Client: My target is a co-chaperone DjlA N-terminal domain-containing protein from a Rhodobiaceae bacterium. Its sequence is: MTLLNPIDAFIYSMTLSAAIDGEISDKKMNHIYYLIESLPIFQSYENKNADTSINTCIELLRADNNPEDLIALIDKSLNRNSKRIAYTLSVEIMMVDQNFTNEKLRLLEIFENIFQIHSLETTAIKHSVKIKYSDLESEIGEI

The starting nanobody is: EVQLVESGGGVVQPGGSLRLSCVASRITVRNNGMAWYRQTPGNQRDWLATIASDGSTLYADSVKGRFTVSRDNAKNTVYLQMNSLRPEDTALYYCRDVMLDYWGQGTLVTVSS

Predicted complex (target, then binder):
């Protein structure tokens, strides 16, 4: 079994999160590429094979149809701080379309359990990302 | 028209080894992920191993360290090398083109003393 380098592990985390509801929408795919192009953690990424890593992740998921095996591979491939990075990327991809599903919530629970990130940190990350993608109408309040 | 044909099954003693082959026709095994599964009577097919189009591999915990998936693109063939076989590995073994969802008819492996 070959462990992932950290960059591929981050791409797998985003891809798995994007694919949880079925096919990856153009919006989610474009956001994955936006994060790769804009975040400091990807600045040294010399290989422009994000498509290869994304496609491989999809093939592995479709064969096994069990996201826990891929998340375990990611977990074994990353140190403690990098797991926080992977989790944050996953939350961002899940929230970009503002469509919260039980499948997304269950996937986040699997990440949390396998990565063993402290619940205070996971709560803070989810809350921050939820605010980032909030709708101005939803912040106006209720009647 | 598309066929995946598994072979290499047979009867082997515990601790033995077998190499299964999956020969593809009218598809190219390099283009999509290829995977191995096994099935015992009355049960669902269990995933065992995958070789992705880029050559990456992933294994189920039950076979890690004992089984190895590989590919020979020139022969359009995927292999499953099975070492340290146990009686619980007795099953019908299938290969699959993951993206096109084609399955072979299977090859029987029996591990018994």
């Amino acid at each position: 079994m070959t462990l992932l380098n950290p960059i591929d592990a981050f791409i797998y985390s985003m891809t798995l999160s994007a694919a949880i509801d079925g096919e990856i929408s153009d919006k989610k795919m474009n956001h994955i590429y936006y994060l790769i192009e804009s975040l400091p953690i990807f600045q040294s990424y010399e290989n422009k094979n994000a498509d290869t890593s994304i496609n491989t992740c999809i093939e592995l998921l479709r064969a096994d149809n069990n996201p826990e095996d891929l998340i375990a591979l990611i977990d074994k491939s990353l140190n403690r701080n990098s797991k926080r990075i992977a989790y944050t990327l996953s939350v961002e991809i899940m929230m970009v379309d503002q469509n919260f599903t039980n499948e997304k919530l269950r996937l986040l629970e699997i990440f949390e359990n396998i990565f063993q990130i402290h619940s205070l940190e996971t709560t803070a990350i989810k809350h921050s990302v939820k605010i980032k993608y909030s709708d101005l109408e939803s912040e106006i309040g209720e009647i | 028209e598309v066929q995946l044909v598994e072979s290499g099954g047979g009867v082997v003693q515990p601790g033995g080894s077998l190499r299964l082959s999956c020969v593809a026709s009218r598809i190219t095994v390099r283009n999509n992920g290829m995977a191995w599964y096994r099935q015992t009577p009355g049960n669902q097919r269990d995933w065992l191993a995958t070789i992705a189009s880029d050559g990456s591999t992933l294994y189920a915990d039950s076979v890690k360290g004992r089984f190895t998936v590989s590919r020979d693109n020139a022969k359009n063939t995927v292999y499953l090398q099975m070492n340290s076989l146990r009686p619980e590995d007795t099953a019908l073994y299938y290969c699959r083109d993951v993206m096109l969802d084609y399955w072979g008819q299977g090859t029987l492996v029996t591990v018994s003393s």

Where is the site?

Consultant: It centres on the target helix carrying T56, E59, R62 and A63. Numbering is sequential along each chain, with no antibody scheme. All structures and outcomes here are computed predictions, not laboratory measurements.

Client: The first candidate combines D54T in CDR2 with L100Y in CDR3. D54 touches target T52 and hydrogen-bonds to target T56; L100 has no stable contact. Gain, loss or no change?

Consultant: A predicted gain, so this becomes the parent sequence, the base for further mutations. T54 only grazes those threonines, and Y100 finds no lasting partner. Binder W47 and D61 approach target D69, while binder S53 loses target N55 and binder L58 leaves target L60. Neither mutation can be credited alone.

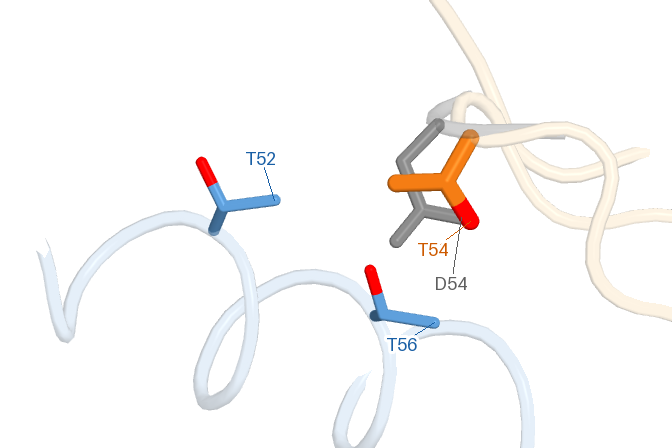
D54T beside target T52 and T56, with the old side chain gray, the new orange and target residues blue. Throughout, dashed lines are the polar contacts of just the one model drawn; a bond that most other predictions lack is treated as absent in the text.

Client: Binder L58 rests against target D69, L70 and L73. Is binding impaired by L58F?

Consultant: Yes, severely, the prediction says. No reliable pose emerges; a rigid ring may fit this patch poorly.

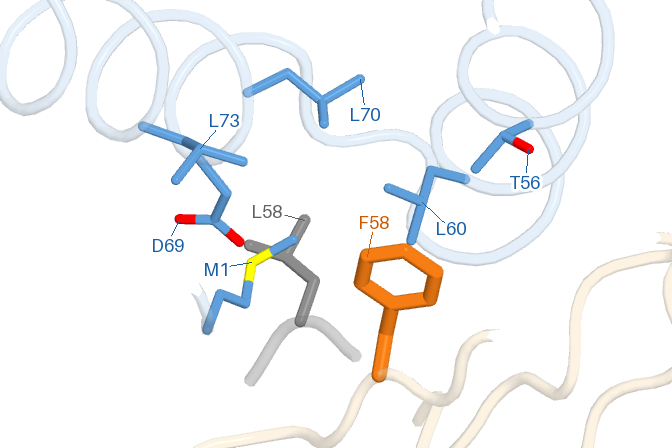
L58F near target L60, D69, L70 and L73.

Client: In CDR3, M99 lies against target I58, E59 and R62, its backbone bonding to that arginine. Does M99L enhance affinity over the parent sequence?

Consultant: No, predicted affinity is diminished. Leucine merely brushes target R62, and binder V98 loses target E59. Methionine's longer reach probably matters.

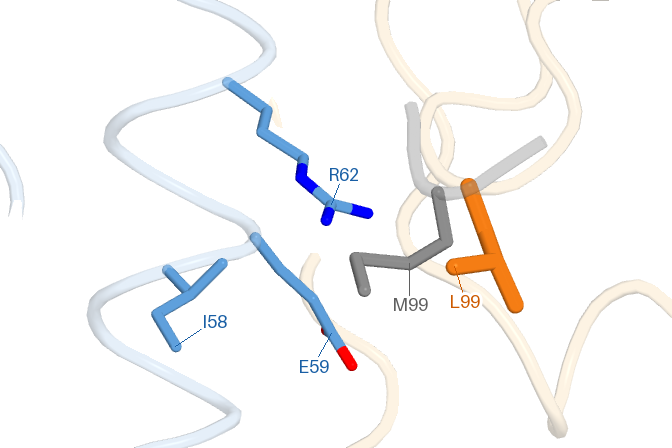
M99L beside target I58, E59 and R62.

Client: R30 in CDR1 has no persistent target contact. Gain, loss or no change from R30S?

Consultant: A computed gain, and it is carried forward. Serine makes no steady contact either, so the contacts don't explain it.

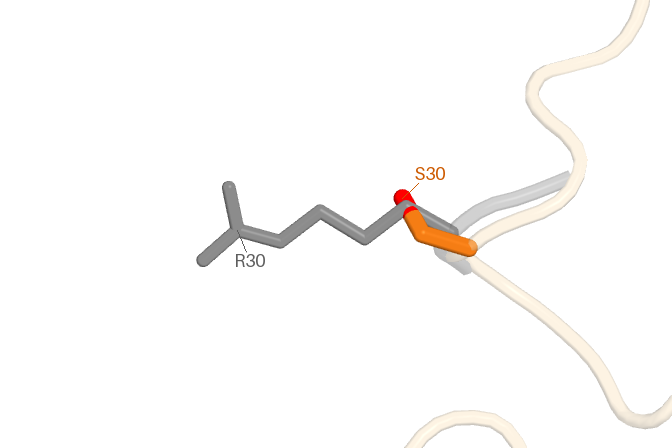
R30S, with no target residue near enough to draw.

Client: S56 in CDR2 skims target T56. Does S56V impair binding?

Consultant: Not at all; predicted binding is greatly enhanced, and V56 joins the parent sequence. Valine nestles against target T2 and T56, plausibly suiting their methyl groups. Binder G33 and T54 gain hydrogen bonds to target E59 and T56 respectively, though binder L58 loses target L70.

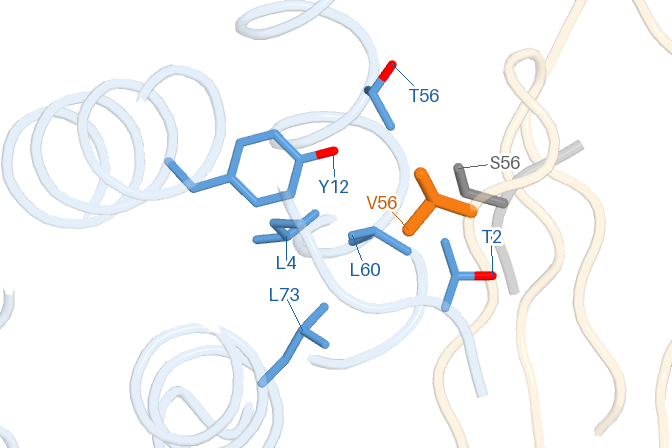
S56V among target T2, L4, T56 and L60.

Client: That leaves binder L58 on target D69 and L73. Does the L58M variant show enhanced affinity?

Consultant: No, modelled affinity is comparable, so leucine stays. Methionine adds target L60 and L70 without benefit; either flexible, nonpolar chain seems adequate.

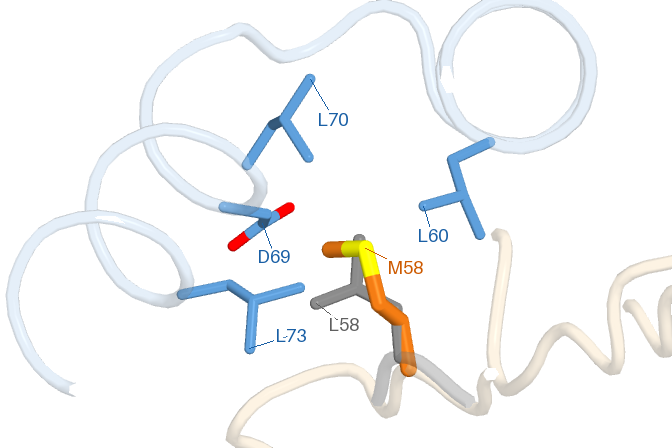
L58M against target L60, D69, L70 and L73.

Client: In CDR1, N32 grazes target E59, and the G33 backbone hydrogen-bonds to it. Gain, loss or no change from N32P with G33N?

Consultant: A large predicted loss, with no dependable placement. Either mutation might distort the loop, but this pair cannot tell us which.

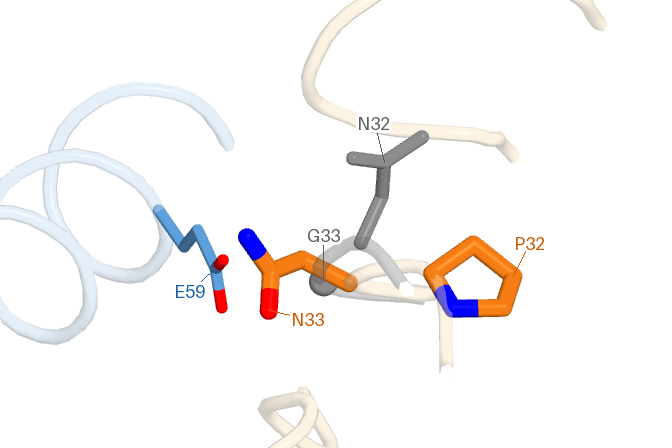
N32P and G33N overlaid on the parent's pose, near target E59.

Client: Binder T54 touches and hydrogen-bonds to target T56. Is binding impaired by T54F?

Consultant: Yes, predicted binding falls sharply, and the pose is uncertain. Phenylalanine lacks the hydroxyl and may crowd the helix.

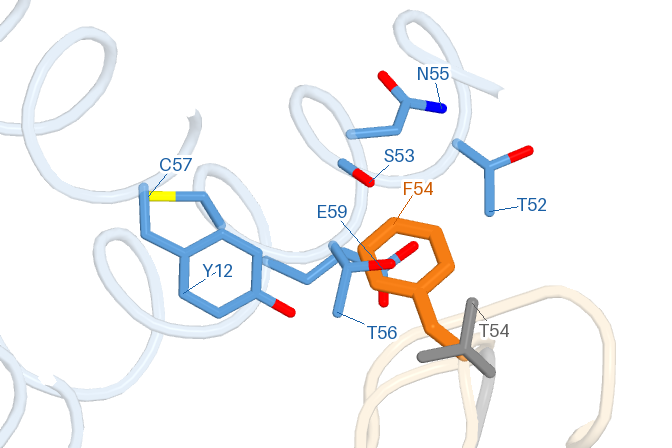
T54F overlaid on the parent's pose, near target T52, N55 and T56.

Client: Binder T57 hydrogen-bonds to target T2. Does T57I improve on the parent sequence?

Consultant: No, expected affinity is similar, and threonine stays. Isoleucine bonds to target T2 through its backbone, which suggests the side chain matters little.

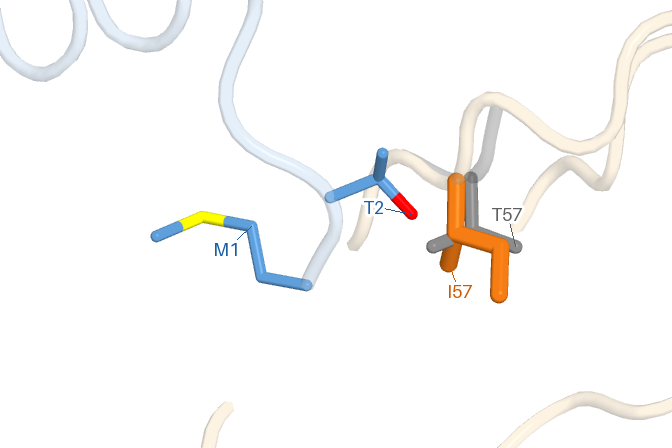
T57I beside target M1 and T2.

Client: A52 in CDR2 lightly touches target T56, E59 and L60. Gain, loss or no change from A52G?

Consultant: A computed loss. Glycine keeps those light contacts, while binder S53 gains a bond to target T56 and binder L58 reaches target L60. The contacts don't account for it; perhaps glycine loosens the loop.

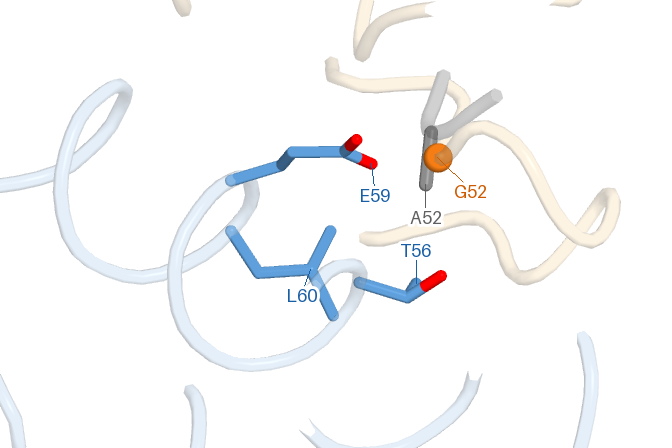
A52G facing target T56, E59 and L60.

Client: V98 in CDR3 sits against target E59, R62 and A63, with a backbone bond to the arginine. Does V98G impair binding?

Consultant: Yes, heavily, in the prediction. Glycine just grazes target R62. Binder M99 stops packing there, and binder G33 and T57 lose their hydrogen bonds, so valine probably braces the wider interface.

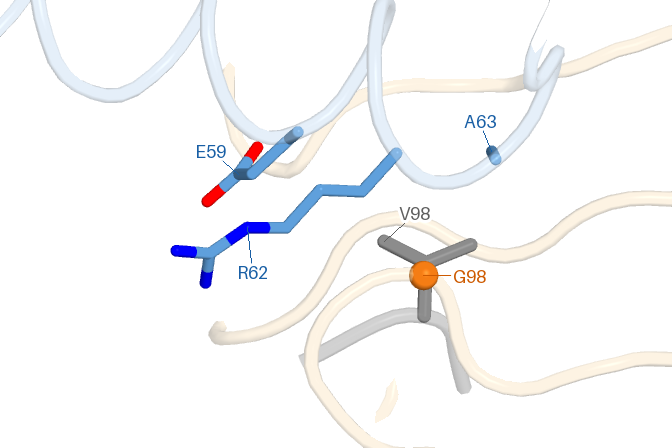
V98G beside target E59, R62 and A63.

Client: Binder S53 bonds to target E59 through backbone and side chain, while binder A52 skims the helix. Does A52P with S53R enhance affinity?

Consultant: No, predicted affinity is greatly diminished, with no trustworthy pose. Proline strain or arginine's bulk could be responsible.

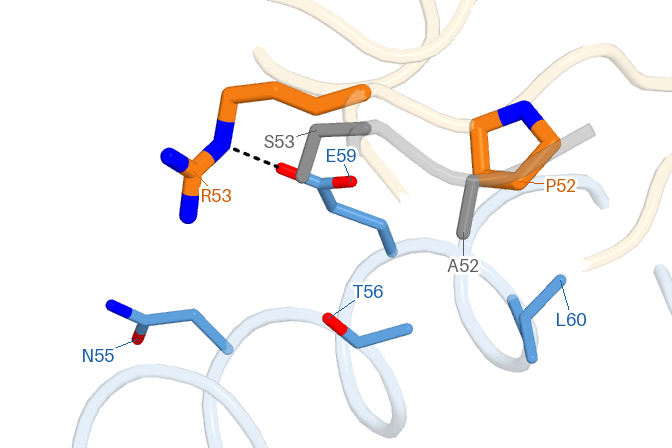
A52P and S53R overlaid on the parent's pose, near target T56, E59 and L60.

Client: S53P replaces that same serine, and G55K a binder glycine brushing target T2. Together, gain, loss or no change?

Consultant: A large modelled loss, without a settled pose. Proline has neither a hydroxyl nor a backbone NH to offer target E59, although the lysine may also contribute.

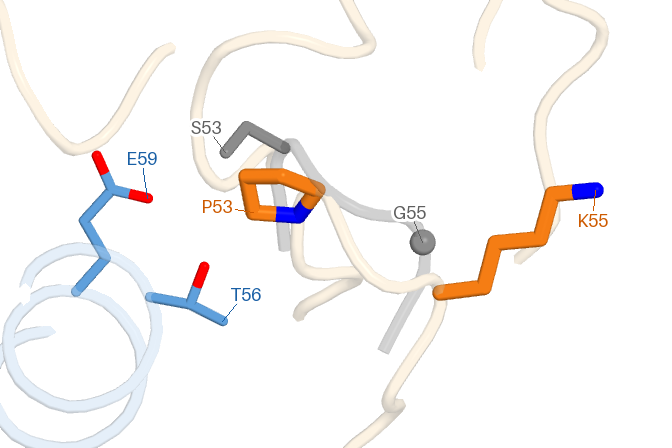
S53P and G55K overlaid on the parent's pose, near target T56 and E59.

Client: Is binding impaired by S53Y alone, again replacing that partner of target E59?

Consultant: Yes, predicted binding is far weaker. The pose shifts, tyrosine meets target F100, and binder M99 no longer packs against target R62. The ring probably cannot fit where serine sits.

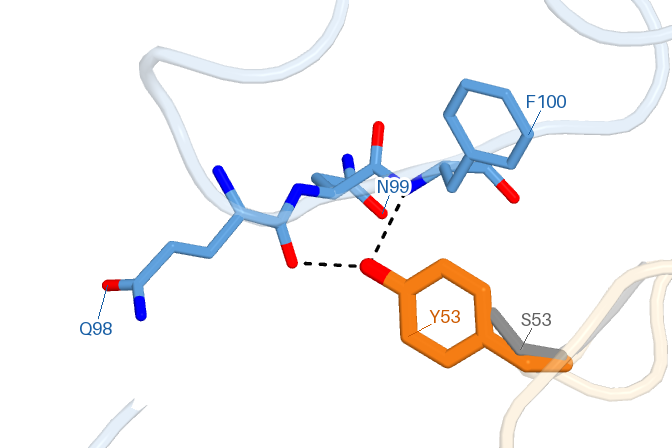
S53Y near target Q98, N99 and F100, with the old binder overlaid on the new pose.

Client: Binder G33 offers its backbone to target E59. Does G33N by itself enhance affinity?

Consultant: No, computed affinity drops steeply, and no convincing pose appears. A side chain likely obstructs that close approach. This could suffice to explain the earlier pair's result, leaving N32P's effect unknown.

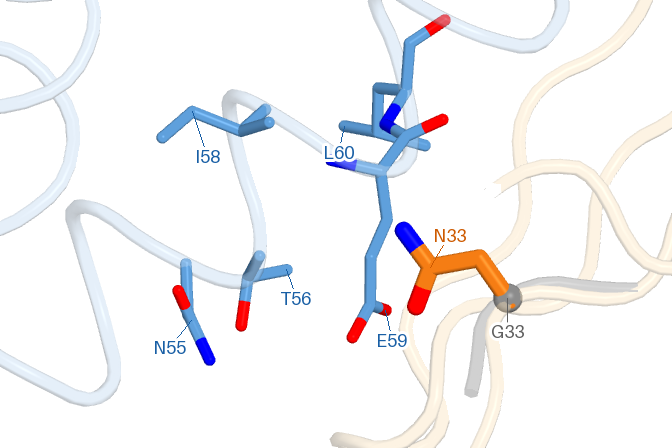
G33N overlaid on the parent's pose, near target N55, I58 and E59.

Client: Binder L58 still contacts target D69 and L73. Gain, loss or no change from L58E?

Consultant: A large predicted loss, with the placement unresolved. Glutamate would presumably put a negative charge among leucines and beside an aspartate.

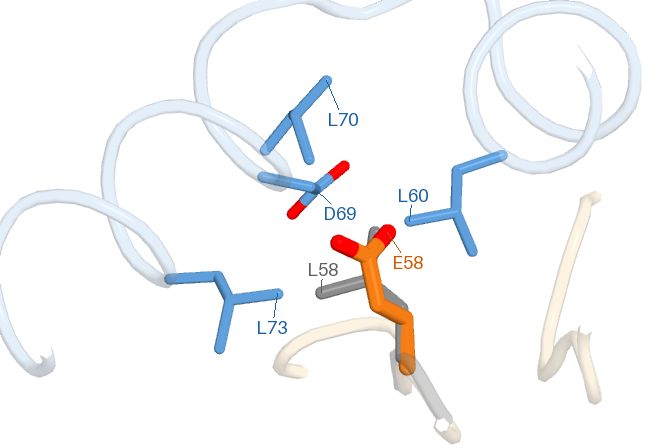
L58E overlaid on the parent's pose, near target L60, D69 and L73.

Client: Is binding impaired by G33N with L58F, changing both the glycine at target E59 and the leucine at target D69 and L73?

Consultant: Yes, strongly, as modelled, with no reliable pose. Each is also unfavorable separately, and neither appears to rescue the other.

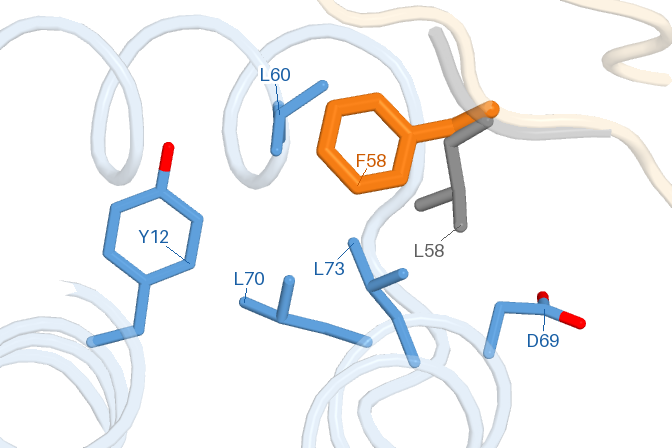
L58F overlaid on the parent's pose, near target L60, D69, L70 and L73.

Client: Which design comes out best?

Consultant: The one carrying R30S, D54T, S56V and L100Y. It is predicted to bind far better than the start, with a confidently modelled interface: EVQLVESGGGVVQPGGSLRLSCVASRITVSNNGMAWYRQTPGNQRDWLATIASTGVTLYADSVKGRFTVSRDNAKNTVYLQMNSLRPEDTALYYCRDVMYDYWGQGTLVTVSS

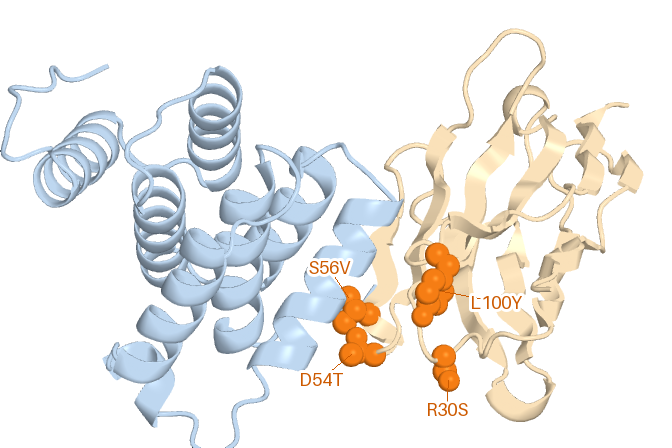
The final complex, target pale blue and binder pale orange, with mutated side chains as orange spheres.

Client: So what does this target want from a binder?

Consultant: The predictions favor small hydrogen-bonding residues against its helix: binder G33 and S53 at target E59, and binder T54 at target T56, with alanine preferred to glycine at binder position 52.

Around these, they favor moderately sized nonpolar side chains. Binder V56 covers target T2 and T56, binder V98 and M99 lie over target E59 and R62, and leucine or methionine at binder position 58 meets target D69 and L73. Binder Y37, W47 and T50 contact target A63, and binder R96 bonds to the backbone of target R62, though these four are untested.

They disfavor bulky replacements at binder positions 33, 53 and 54, phenylalanine or glutamate at 58, and shortening the side chains at 98 and 99.